Q: The target is glutaredoxin from Marinococcus luteus: MVTLYTIDGCQDCWHWREMLEKNHISFREKNLFTDKQAVNDLLASIGEVKAPVLLCRKKQIPLSSVLASHC
The starting binder is a nanobody: QVKLEESGGGLVQAGGSLRLSCAASERLPDRYALAWFRQAPGAEREFVAVILLGNGATYYADSVKGRFTISRDNAKVTVYLQMNNLKREDTAVYFCAVTSHFFSVSKEEDYRYWGQGTQVTVSS

Folding the sequences together gives this model.
Amino acid sequence: MVTLYTIDGCQDCWHWREMLEKNHISFREKNLFTDKQAVNDLLASIGEVKAPVLLCRKKQIPLSSVLASHC
Amino acid sequence: QVKLEESGGGLVQAGGSLRLSCAASERLPDRYALAWFRQAPGAEREFVAVILLGNGATYYADSVKGRFTISRDNAKVTVYLQMNNLKREDTAVYFCAVTSHFFSVSKEEDYRYWGQGTQVTVSS
């Protein structure tokens, strides 16, 4: 249920992905430039378009909370 | 280096419409975001609208939602801002800007290339 929102060439996006994978967190990834729904997801949830973002149940959640399995 | 040229500004009565154009010197890659910003006299430049060129997704400032529409032509060399139901508070110099990389699409600091601006004046 965790979704990571990214863009190409983003160092923070790369680091967040590595942290999720290293900690065996199941997640979906959506790229803002290739997935039109990604932009709509962010607008509906947080009202702005930025990257990286993690959403859990349509709410922005810190990486630390996801790594602690609070999603 | 990409060059941008705005056009379509002018004087219009409140309630009226204008269409701004932003022409790029070359076709922009799909990874580009193109935004409009505006600056009223004595104010900071503020975000108006953006289109992600690769997928056509759009996003608008709350102050213009429902009144302004950003779009692009099929050749992806011109982006338009259709401005309807214009208000006196829409009076500003309008700038188009592009970037291939951003942390936030609404932050002017993330935009690399800028046009010189076009004046829009809304009279009562």

A: All structures and binding changes here are computed predictions, not measurements.

Q: Numbering each chain sequentially, what does Ala33→Ser do in the binder's CDR1?

A: Predicted affinity decreases. Serine adds a hydroxyl to a small side chain, but neither version of the binder has a reliable placement on the target, so contacts cannot explain the drop. Ala33 stays.

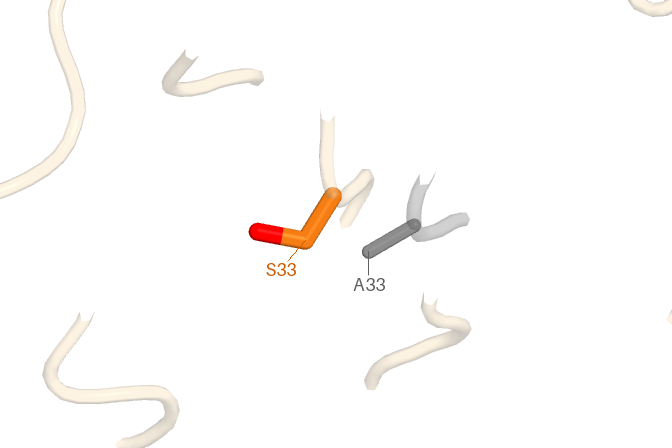
Binder Ala33→Ser, with the old side chain gray and the new one orange; target residues are blue in close-ups, though none is near enough to appear here. Dashes in these pictures mark polar contacts in a single prediction; the discussion ignores those that don't recur across predictions.

Q: What about Ala57→Trp in CDR2?

A: It decreases predicted affinity and is dropped. Tryptophan offers a much larger nonpolar surface, but also needs room, and the binder's position remains too uncertain to judge its fit.

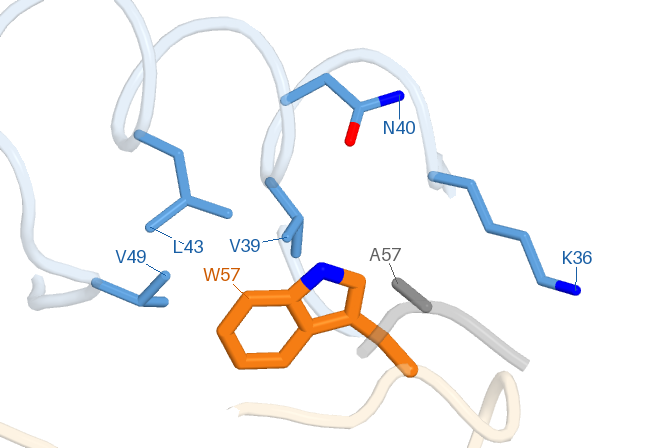
Binder Ala57→Trp, with target Lys36, Val39, Asn40, Leu43 and Val49.

Q: And Asn55→Arg, in the same loop?

A: Predicted affinity decreases, so Asn55 remains. A long, positive side chain replaces a short, neutral one without producing a dependable binding mode.

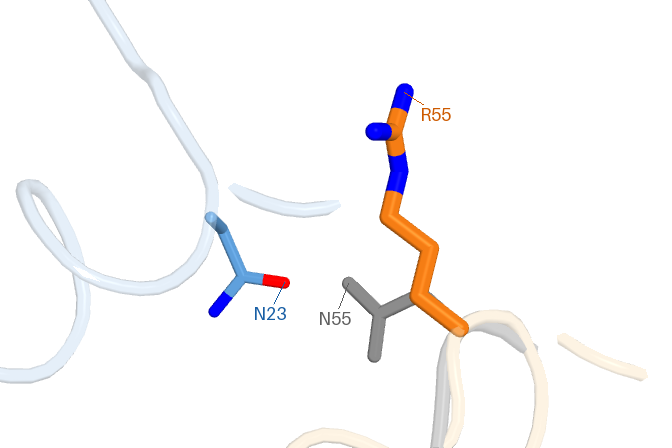
Binder Asn55→Arg near target Asn23, with the old binder superimposed on the new pose.

Q: How does Gly54→Met fare?

A: This variant shows a decrease in predicted affinity and is set aside. Methionine adds bulk and restricts the backbone more than glycine does, but the modelled complex is too doubtful to say whether either matters.

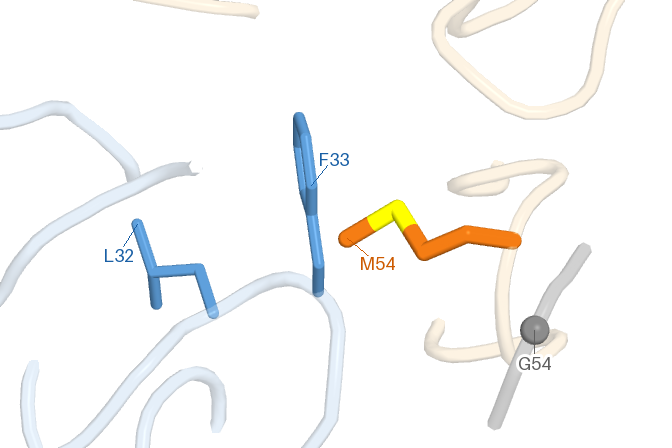
Binder Gly54→Met, with target Leu32 and Phe33.

Q: What happens with Leu52→Val, also in CDR2?

A: Predicted affinity decreases, and the binder keeps Leu52. Valine is still hydrophobic but has a shorter reach. With the docking unresolved, no particular lost contact can be blamed.

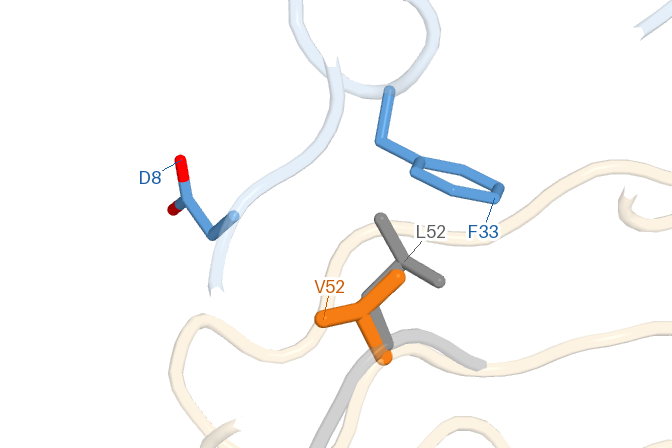
Binder Leu52→Val, with target Asp8 and Phe33 and the old binder overlaid on the new pose.

Q: What is the effect of Tyr32→Leu in CDR1?

A: A decrease in predicted affinity, so the parent sequence stands. The replacement removes an aromatic ring and its hydroxyl, and there is still no trustworthy interface to interpret.

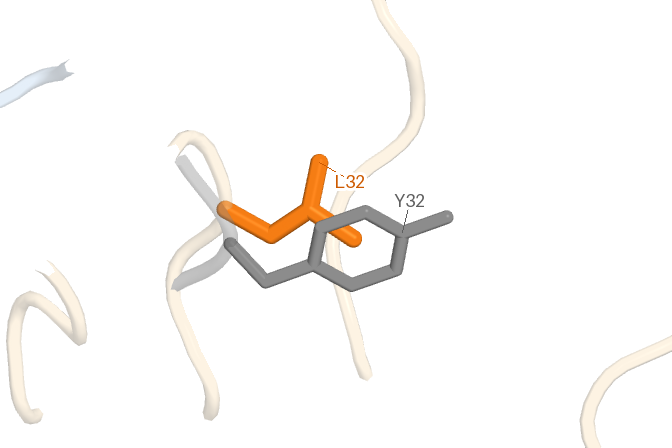
Binder Tyr32→Leu, with the old binder overlaid on the new pose and no target residue close enough to draw.

Q: In CDR3, what does Phe102→Tyr do?

A: It decreases predicted affinity, and Phe102 is retained. The hydroxyl makes the ring's tip polar, but the binder's orientation is too uncertain to establish a cause.

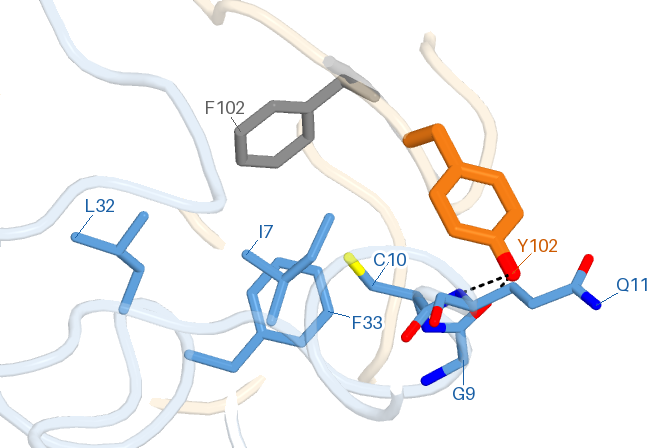
Binder Phe102→Tyr, with target Ile7, Gly9, Cys10, Gln11, Leu32 and Phe33.

Q: And Ser104→Asn?

A: Predicted affinity decreases here too. Exchanging a hydroxyl for a larger amide leaves the binding mode unsettled, and the starting binder is still the parent sequence.

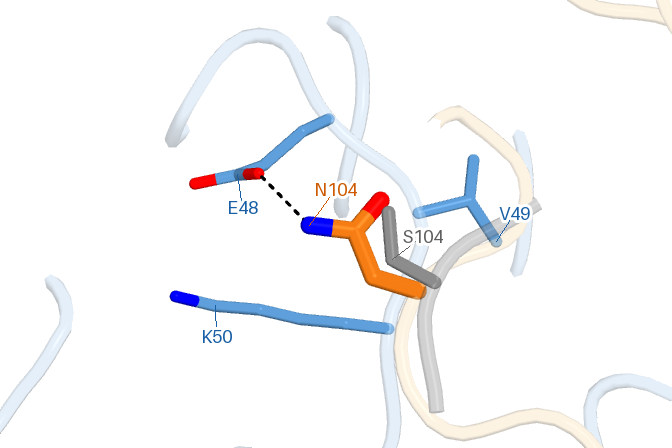
Binder Ser104→Asn, with target Glu48, Val49 and Lys50.

Q: What about its neighbor, Phe103→Tyr?

A: Predicted affinity increases, and this variant becomes the parent sequence. The binder now has a credible placement, in which the backbone of Tyr103 hydrogen-bonds to the backbone of Ala51 in a target loop. That bond does not use the new hydroxyl, so it does not explain why tyrosine does better than phenylalanine.

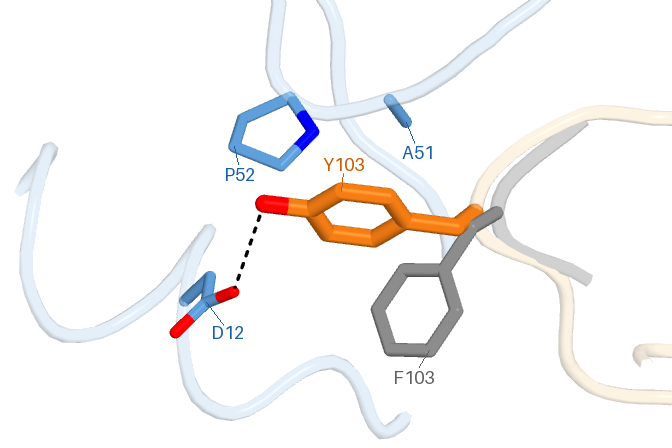
Binder Phe103→Tyr, with target Asp12, Ala51 and Pro52.

Q: On that parent sequence, how does Ser104→Thr fare?

A: It increases predicted affinity and is carried forward. Serine only grazes target Glu48, Val49 and Lys50, whereas threonine rests against Glu48. Binder Phe102 also gains contact with target Val49. Threonine keeps the hydroxyl and adds a methyl group, which may fill space and steady CDR3 against this loop. Asparagine lacks that branching near the backbone, though its result comes from a different parent sequence.

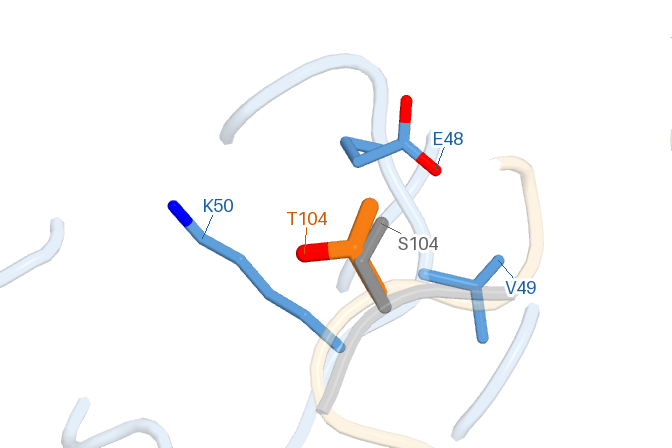
Binder Ser104→Thr, with target Glu48, Val49 and Lys50.

Q: What does Tyr59→His do in CDR2?

A: Predicted affinity increases, so His59 joins the parent sequence. Tyrosine lies against target Leu43, Glu48 and Val49, and hydrogen-bonds to Glu48 and the backbone of Gly47. Histidine keeps only the packing with Leu43 and Val49. The lost bonds do not explain a gain, but the smaller ring may fit better where this helix and loop present hydrophobic side chains.

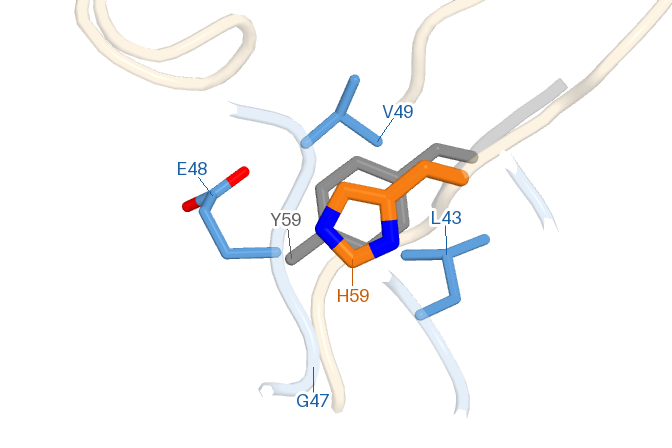
Binder Tyr59→His, with target Leu43, Gly47, Glu48 and Val49.

Q: What comes of combining Arg31→Gln/Asn55→Ser/His101→Arg?

A: Predicted affinity is about the same, and none of these replacements is adopted. In CDR1, Arg31 packs against target Asp8 and forms a salt bridge with it, while neutral glutamine merely brushes target Asp8 and Phe33. Binder Asn55 hydrogen-bonds to the backbone of target Leu32. Serine instead makes a backbone-to-backbone bond with target Phe33, keeps the contact with Lys36 and adds Thr34. Binder His101 sits against target Gly9, but arginine only skims Ile7 and Gly9. Gains and losses may cancel, though this variant cannot separate them.

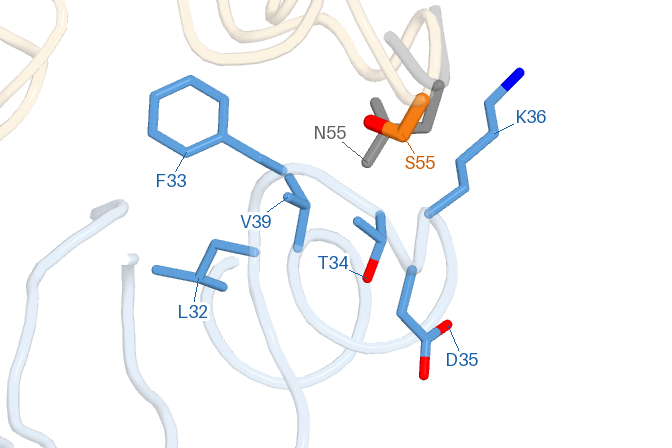
Binder Asn55→Ser from the combined variant, with target Leu32, Phe33, Thr34, Asp35, Lys36 and Val39.

Q: And the combination Asn55→Ser/His101→Arg/Tyr103→Lys?

A: This one increases predicted affinity, and all three replacements enter the parent sequence. Ser55 again trades the bond to target Leu32 for a backbone bond to Phe33, and lies against Thr34 and Lys36. Arg101 now preserves histidine's packing with target Gly9 and adds a hydrogen bond to its backbone. Lys103 holds the same backbone bond to target Ala51 as tyrosine. From this comparison alone, the gain belongs to the set.

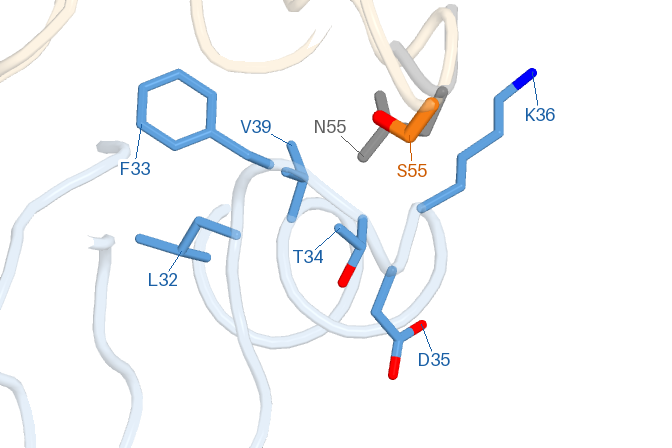
Binder Asn55→Ser in this combination, with target Leu32 through Lys36 and Val39.

Q: What does Arg31→Gln do by itself?

A: It leaves predicted affinity essentially unchanged, so Arg31 stays. The salt bridge to target Asp8 disappears and the packing with Asp8 and Phe33 fades, while binder Ala33 gains contact with target Phe33. That contact may compensate, or the salt bridge may contribute little.

This variant also differs from Arg31→Gln/Asn55→Ser/His101→Arg only in having lysine instead of tyrosine at position 103. It matches the newer parent sequence while that variant matches the older one, which suggests that Lys103 contributes to the gain.

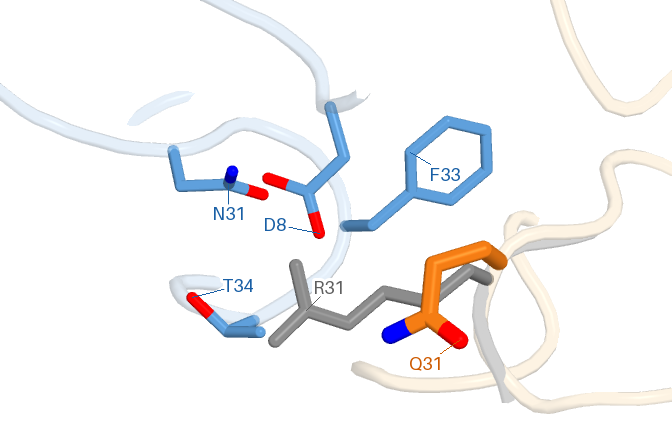
Binder Arg31→Gln, with target Asp8, Asn31, Phe33 and Thr34.

Q: How about Lys103→Asp?

A: Predicted affinity decreases, and Lys103 is kept. Both residues make the backbone bond to target Ala51, so that contact does not account for the difference. Charge is a plausible cause: target Asp12 lies nearby and could repel aspartate, tolerate a neutral ring and favor lysine. No direct salt bridge from Lys103 is predicted, however.

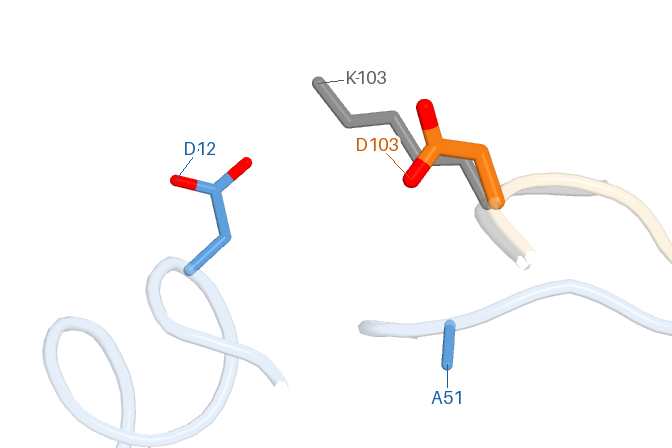
Binder Lys103→Asp, with target Asp12 and Ala51.

Q: And Gly56→Asp in CDR2?

A: There is no appreciable change in predicted affinity, and Gly56 remains. Either residue makes only glancing contact with target Lys36. Aspartate forms no salt bridge with it, so placing an opposite charge in the neighborhood appears insufficient here.

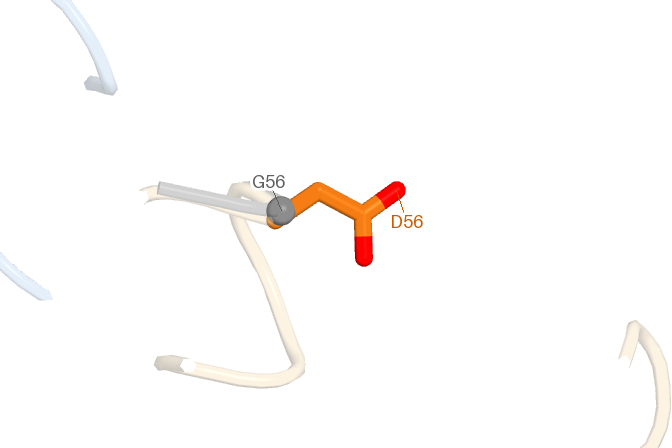
Binder Gly56→Asp, with no target residue near enough to be drawn.

Q: Which design is best overall?

A: The one carrying Asn55→Ser/Tyr59→His/His101→Arg/Phe103→Lys/Ser104→Thr. Its predicted affinity is far higher than that of the starting binder, and its interface is modelled with confidence.

Its sequence is: QVKLEESGGGLVQAGGSLRLSCAASERLPDRYALAWFRQAPGAEREFVAVILLGSGATHYADSVKGRFTISRDNAKVTVYLQMNNLKREDTAVYFCAVTSRFKTVSKEEDYRYWGQGTQVTVSS

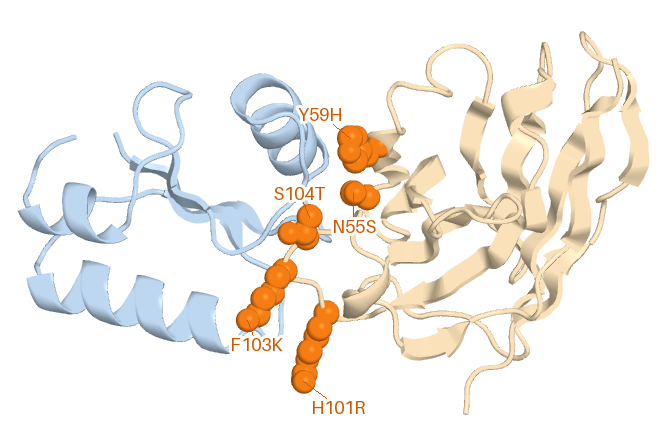
The whole final complex, with the target pale blue, the binder pale orange and the side chains that differ from the start as orange spheres.

Q: What does this target want from a binder?

A: The predictions favor a CDR3 that lies along the target loop from Glu48 to Ala51. Binder Lys103 and Val105 make backbone bonds to target Ala51 and Val49, respectively. Binder Thr104 packs against Glu48 and Lys50, and Ser106 hydrogen-bonds to Glu48. Position 104 seems to suit a small, branched side chain, and position 103 a positive one. Binder Phe102 supplies a nonpolar ring to the target's hydrophobic patch of Ile7, Leu32, Phe33 and Val49, while Arg101 engages target Gly9.

In CDR2, the predictions favor modestly sized side chains: Leu52 against target Phe33, Ser55 bonded to that residue's backbone, Ala57 against target Lys36 and Val39, and His59 rather than tyrosine against target Leu43 and Val49. The salt bridge from binder Arg31 to target Asp8 appears dispensable.

The clearest thing to avoid is aspartate at binder position 103. The predictions also disfavor the bulky Met54, Arg55 and Trp57, along with Leu32, Ser33, Val52, Tyr102 and Asn104 in the binder, though those results come from uncertain placements and may not carry over to the final interface.